Side-chain replacements in a nanobody against spore-associated protein A

The target was spore-associated protein A from Streptomycetaceae: MNAVRRRAASTAAALALTAAATLAATGTAEAAVGPSVCGAGYNVVETANIGSVGKLYLTWNASTGKNCAVTIRNAPGPAVWMEVWVTRLDTGAGDVDNGDYTQYAGPVYINGRGTCIAFGGTIGNVSVTRGPGHCG

The starting binder was a nanobody of 120 residues: QWQLVESGGGLVQAGGSLRLSCTASGFTDEIFHWAWYRQTAGNEREWVAFIDSYGDADYAKSVKGRFTISRDNAKNTVYLQMNSLKPEDTAVYYCATWVLGSRHSLTQHWGQGTPVTVSS

The two are predicted to dock like this:
């Protein structure tokens, strides 16, 4: 893992621990962490697998004109390096979240109105990148 | 203070190959992503290929299967291997990099471009 990318730990651990503890105790399904962490009005427009260990989501909110991306593990567990990023291809502006997380990285946001978006995500040493799309 | 310098452009016949290089120097912040863009006269720059900090890449449809982007982080260098070149690949090719600043923001920086001409 690239040492220069190690930053402070994410606050997401508190949410993941609560969900993981509940799931382990009962075996019943609980609301899984999903792309709804982007917030109300953000609808999924692309999903990509990060190998077999998680998924990368890109969402769009027509009211705000923003895209939001999140990287989510298929199963929560001990903290591992995770990352999500999104960038505009017209200006090169972008947003990144990374750290040692138990369940997800992000959300990250960018004004995507009128531009094409690239985005990517990483869990451990496995990553995925998607080039320009969603140009609206 | 910082520089991005492209090299490897030139004149080649259709069906031929070229390898472009772009080397960064003078950046104080971490180099995160690289991309290649190209531009024909009178048109907007178009994205060609993108590579993230882990080496995962994506390509424009028009070049997928023919072009390969790669990076050498120790040399702060990105490459574009262009095979099976067509006259429509004629353009000025620009490298771009994103650097990761404070508060995890990305800013993009451009090279000056290297011309590629593919003759029929």
């Amino acid at each position: 893992m690239n040492a220069v990318r190690r930053r402070a730990a994410s606050t997401a651990a508190a949410l993941a621990l609560t969900a993981a503890a509940t799931l382990a105790a009962t075996g019943t399904a609980e609301a899984a962490v999903g792309p709804s962490v982007c917030g109300a009005g953000y609808n999924v427009v692309e999903t990509a697998n990060i190998g077999s260990v998680g998924k990368l989501y890109l969402t769009w909110n027509a009211s705000t004109g923003k895209n939001c991306a999140v990287t989510i593990r298929n199963a929560p567990g001990p903290a591992v390096w995770m990352e999500v990023w999104v960038t505009r291809l017209d200006t090169g502006a972008g947003d990144v979240d990374n750290g040692d997380y138990t369940q997800y990285a992000g959300p990250v946001y960018i004004n995507g109105r009128g531009t094409c978006i690239a985005f990517g995500g990483t869990i451990g040493n496995v990553s995925v990148t998607r080039g320009p799309g969603h140009c609206g | 203070q910082w520089q991005l310098v492209e090299s490897g452009g030139g004149l080649v016949q259709a069906g031929g190959s070229l390898r472009l290089s772009c080397t960064a120097s003078g950046f104080t912040d971490e180099i995160f992503h690289w991309a290649w863009y190209r531009q024909t006269a009178g048109n907007e720059r178009e994205w060609v290929a993108f590579i993230d900090s882990y080496g995962d890449a994506d390509y424009a449809k028009s070049v997928k299967g023919r072009f390969t982007i790669s990076r050498d982080n120790a040399k702060n260098t990105v490459y574009l291997q262009m095979n099976s070149l067509k006259p429509e690949d004629t353009a000025v090719y620009y490298c771009a990099t994103w650097v990761l600043g404070s508060r995890h923001s990305l800013t993009q920086h451009w090279g000056q471009g290297t011309p590629v001409t593919v003759s029929s």

The site lay mainly on target strands around W85, V96 and T129, with the target's L89 to G92 loop alongside. CDR1 and CDR2 of the binder met at target W85, while CDR3 followed the loop and paired its backbone with target G94 and V96. Numbering is sequential along each chain, and residues not labelled as the target's are the binder's.

All structures and effects described here are computed predictions, unverified by experiment. Each step altered the best design so far, called the incumbent.

The first step was H104R in CDR3, where the histidine shared a backbone hydrogen bond with target V96. With H104R, predicted binding came out about equal to the incumbent's. Arginine kept that bond and added hydrogen bonds to target N98, apparently for no net gain, so histidine stayed.

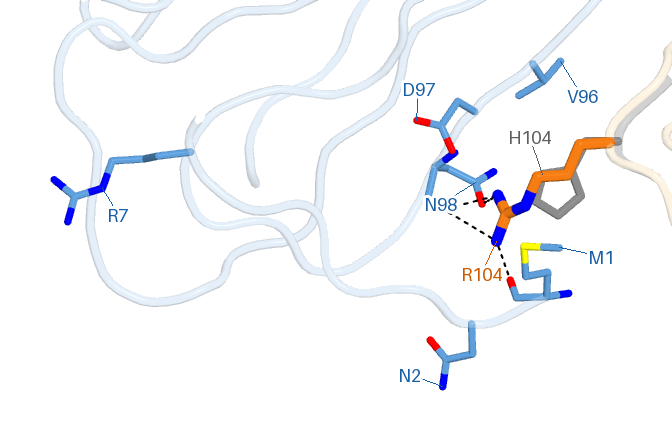
H104R near target V96, D97 and N98, with the old side chain gray, the new one orange and target residues blue. Only one of the repeated predictions is pictured each time, with dashes for its possible hydrogen bonds; the discussion ignores those that don't recur across predictions.

Next came I31N, at a CDR1 position with no steady target contact. The variant showed essentially unchanged binding in the model and was set aside. Asparagine found no partner either, which probably explains the indifference.

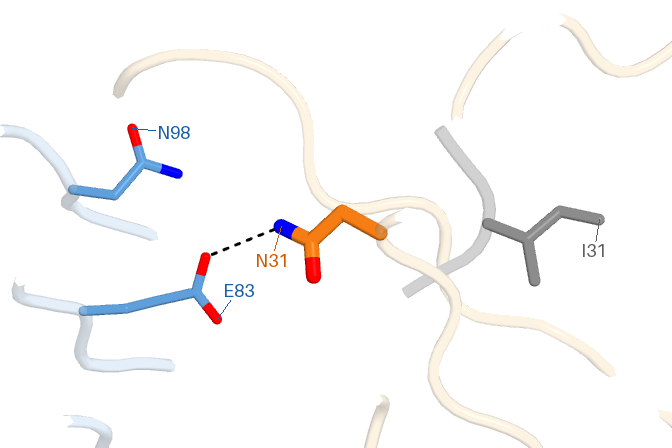
I31N near target E83 and N98, with the old binder laid onto the new pose.

S105T replaced a CDR3 serine that only grazed target G94. This form was predicted to grip the target about as tightly and was not kept. Threonine grazed the same glycine, while packing of W47 on target G131 and of D56 on target S127 lapsed without evident cost.

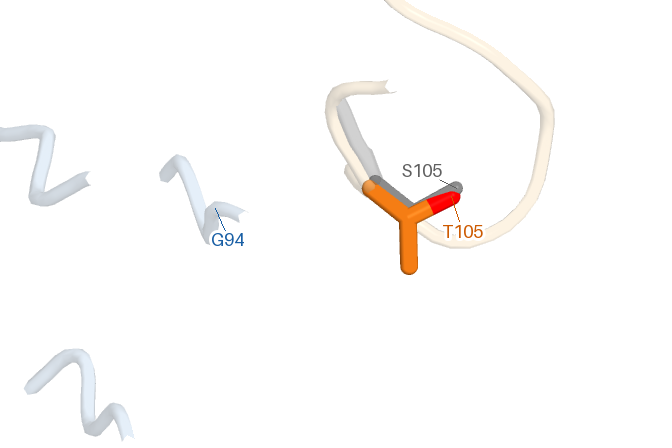
S105T beside target G94.

S53E and W98Y were made together. In CDR2, S53 brushed target E83; in CDR3, W98 hydrogen-bonded to target T87 and G92 and lay against target L89 and G92. In this variant, the modelled bond with the target was weaker than in the incumbent. No reliable pose emerged, so repulsion between E53 and target E83 remained only a plausible cause.

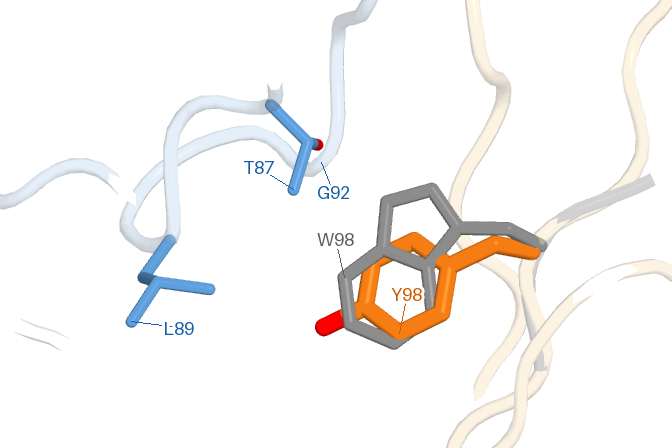
W98Y laid onto the earlier pose, near target T87, L89 and G92.

The next step paired H33F with L106N. H33, in CDR1, rested on target W85, and L106, in CDR3, covered target G94 and V96 while bonding to the glycine's backbone. The variant was expected to bind less strongly and could not be placed with confidence. Losing leucine's nonpolar surface may have hurt, but either replacement could have been responsible.

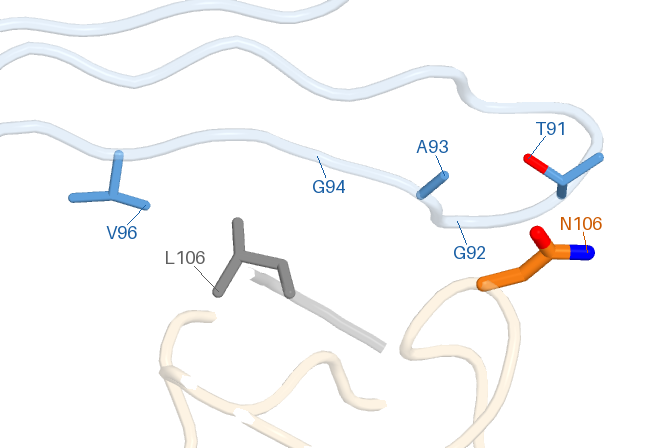
L106N laid onto the earlier pose, near target G94 and V96.

F32Y and L106G changed that same leucine and a CDR1 phenylalanine lying against target E83, W85 and V96. With this pair, computed binding came out weaker than the incumbent's, and the pose was uncertain. Glycine removes a side chain and loosens the backbone, though its effect could not be separated from that of tyrosine's hydroxyl.

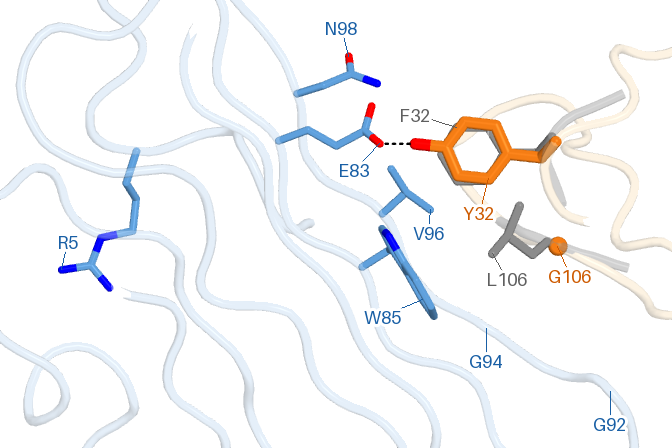
F32Y and L106G with target E83, W85, G94 and V96.

H33Y and S53D altered the histidine on target W85 and the serine near target E83. The variant showed reduced binding in the prediction, with no dependable pose. A larger ring might have crowded the tryptophan, or aspartate might have repelled the glutamate.

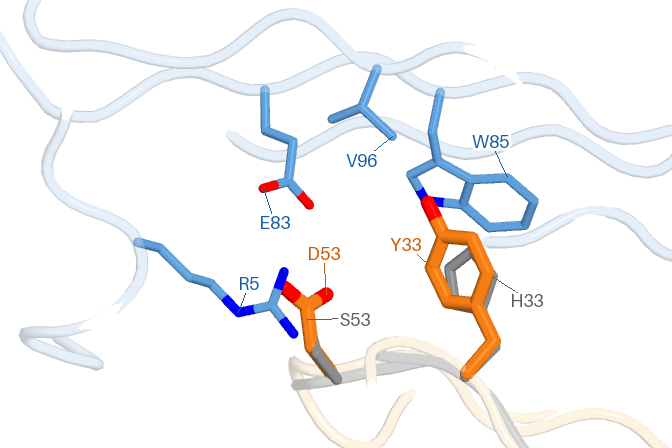
H33Y and S53D laid onto the earlier pose, near target E83 and W85.

W98L and Q108N shortened two CDR3 residues that both touched target G92 and hydrogen-bonded to its backbone. This form was predicted to grip less tightly. Its placement was unresolved, but the shorter side chains may have failed to reach the target loop. The starting design remained the incumbent.

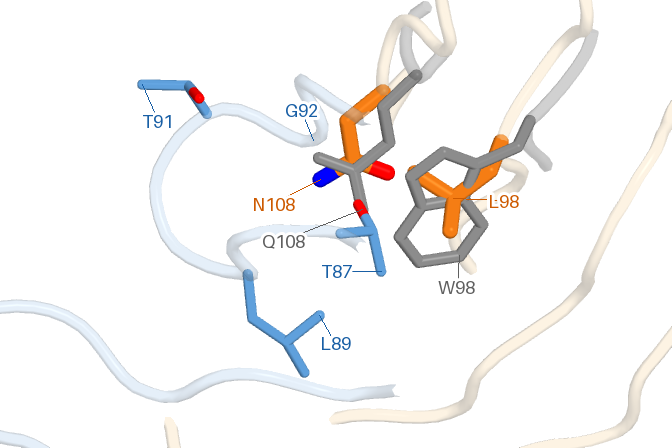
W98L and Q108N with target T87, L89, T91 and G92.

W98F alone then replaced the tryptophan that contacted target T87, L89 and G92. In this variant, the computed bond with the target was stronger than in the incumbent, and W98F was carried forward. Phenylalanine gave up the hydrogen bonds but fitted against the same residues, and Q108 gained contact with target T91. A compact, wholly nonpolar ring seemed to suit this loop.

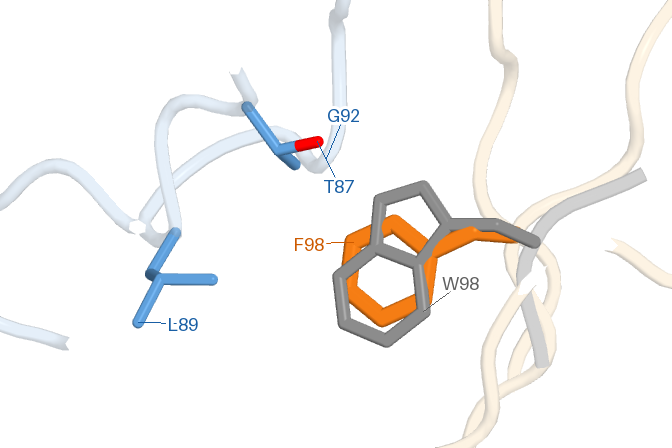
W98F with target T87, L89 and G92.

S53K changed the serine that scarcely reached target E83. The variant was expected to bind more strongly and became the incumbent. Lysine formed a salt bridge with that glutamate. Charge complementarity was the likely reason, consistent with the earlier losses of pairs that put an acid here.

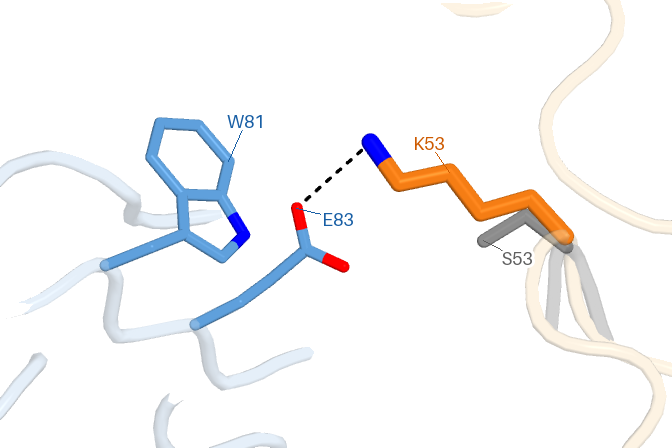
S53K with target W81 and E83.

H33W and Y54K followed. H33 lay on target W85, while Y54, in CDR2, hydrogen-bonded to target W81 and E83 and leaned on target T122 and S127. With these replacements, predicted binding came out far weaker than the incumbent's. No trustworthy pose was found; added bulk at 33 and loss of the ring at 54 were both possible causes.

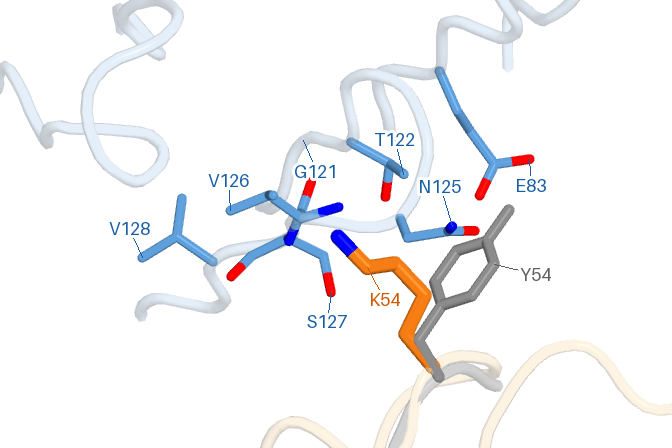
Y54K laid onto the earlier pose, near target E83, T122 and S127.

H104R was then made in the incumbent carrying F98 and K53, where the histidine both touched target V96 and paired with its backbone. The variant showed about the same modelled binding and was not adopted. Arginine kept those contacts, formed a salt bridge with target D97 and bonded to the backbone of target N98. It also approached the positive target R7, which may have cancelled the benefit.

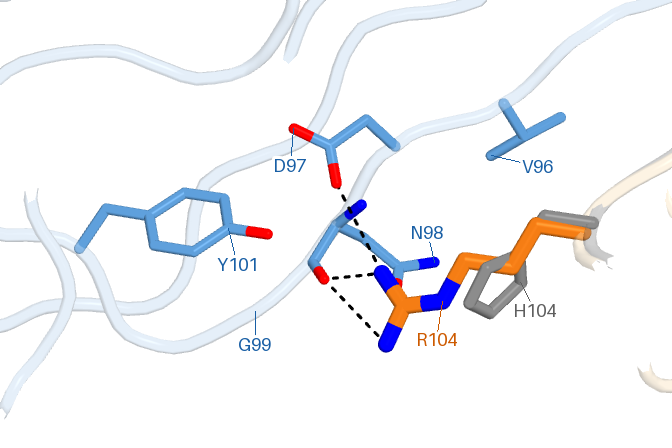
H104R with target V96, D97, N98 and Y101.

F32S and D58L changed the phenylalanine on target E83, W85 and V96 and a CDR2 aspartate hydrogen-bonded to the backbone of target G131. This form was predicted to grip far more tightly, and both replacements were kept. S32 made no steady contact, whereas L58 lay along target T129, R130 and G131.

The pose also shifted. Framework Y37 reached target L89, L100 met target W85, and G101 made a backbone hydrogen bond to target N98. In exchange, F98 left target L89, H104 stopped packing against target V96, and L106 lost its backbone bond to target G94. Leucine is easier to bury than aspartate, and removing the ring may have let the binder resettle, but neither replacement was tested alone.

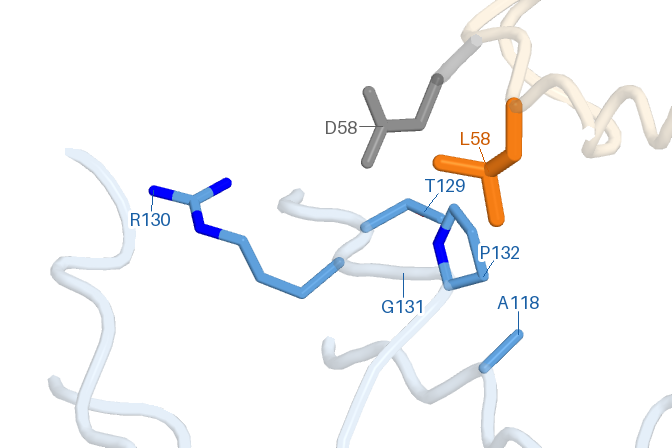
D58L with target T129, R130, G131 and P132.

H33Y was next combined with Q108V. H33 still rested on target W85, and Q108 now bonded to the backbone of target T91 and A93 while touching target G92. In this variant, the predicted bond with the target was weaker than in the incumbent. Y33 kept its packing and added a hydrogen bond to target W85, but V108 retained only the contact with target G92. Losing glutamine's hydrogen bonds may have outweighed any gain, although tyrosine could also have been at fault.

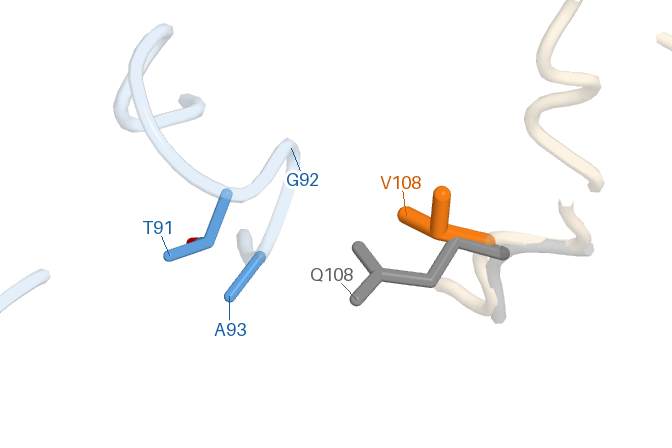
Q108V with target T91, G92 and A93.

D56T and R103P came together. D56, in CDR2, just skimmed target T129; R103, in CDR3, formed a salt bridge with target D97 and bonded to the backbone of target P107. The variant was expected to bind more strongly and became the incumbent. T56 took over from L58 against target T129, P103 settled on target N98, and Y37 gained a hydrogen bond to the backbone of target G92. Closer packing, or a loop stiffened by proline, may have more than repaid the lost salt bridge.

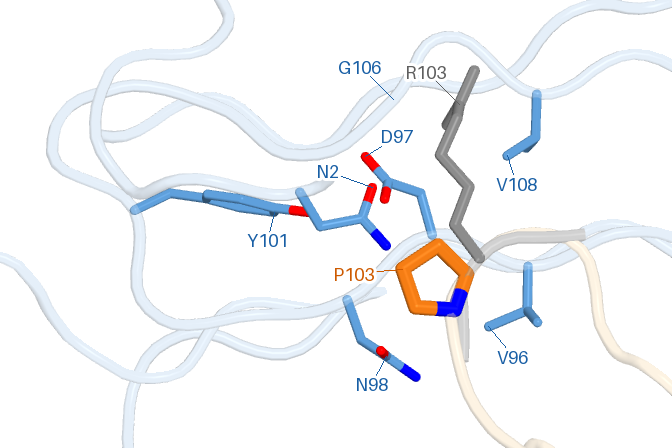
R103P with target D97, N98 and Y101.

L100I and P103F changed the CDR3 leucine on target W85 and V96 and the proline on target N98. With this pair, computed binding came out far weaker than the incumbent's. I100 reached only target V96, and F103 found no steady partner. G101 lost its bond to target N98, and H104 moved from target D95 to target N98. Branching nearer the backbone at 100, loss of proline, or both had probably disturbed the loop's fit.

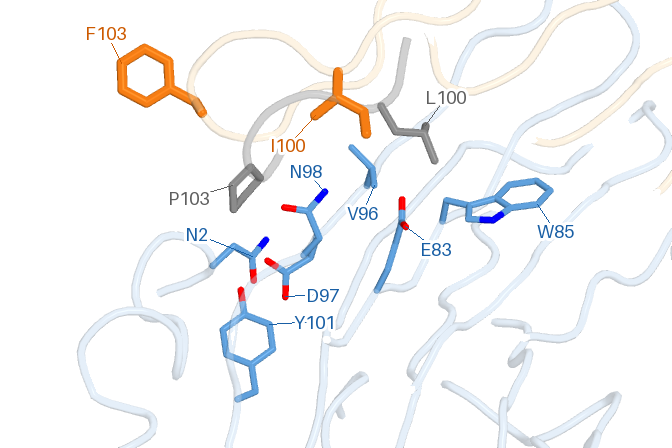
L100I and P103F with target W85, V96 and N98.

The best design therefore carried F32S, S53K, D56T, D58L, W98F and R103P. It had a confidently modelled interface and was predicted to bind far better than the start.

Its sequence was: QWQLVESGGGLVQAGGSLRLSCTASGFTDEISHWAWYRQTAGNEREWVAFIDKYGTALYAKSVKGRFTISRDNAKNTVYLQMNSLKPEDTAVYYCATFVLGSPHSLTQHWGQGTPVTVSS

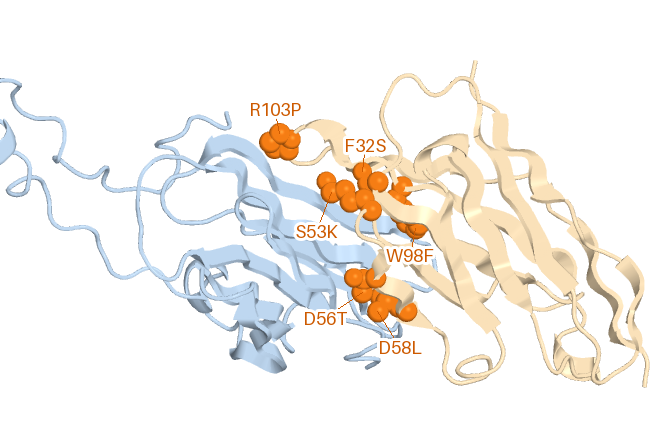
The final complex, with the target pale blue, the binder pale orange and side chains that differ from the start as orange spheres.

Against this target, the predictions favored covering target W85 with H33, F50 and L100, and setting a positive side chain at 53 opposite target E83. Along target T129 to G131 they favored uncharged packing residues at 56 and 58, beside the hydrogen bond from D52. The target's L89 to G92 loop was best met by phenylalanine at 98, a hydrogen-bonding glutamine at 108, and the framework aromatics Y37 and W47. G101, P103, H104 and L106 held the target stretch from G94 to N98. Support for T56, L58, P103 and a small residue at 32 came only from paired replacements.

The predictions disfavored acids at 53, larger rings at 33, lysine at 54, shorter or smaller side chains at 106 and 108, and joint replacement of L100 and P103, again on the evidence of pairs. Extra polar contacts did not by themselves ensure stronger predicted binding; close packing and a well-placed charge appeared to matter more.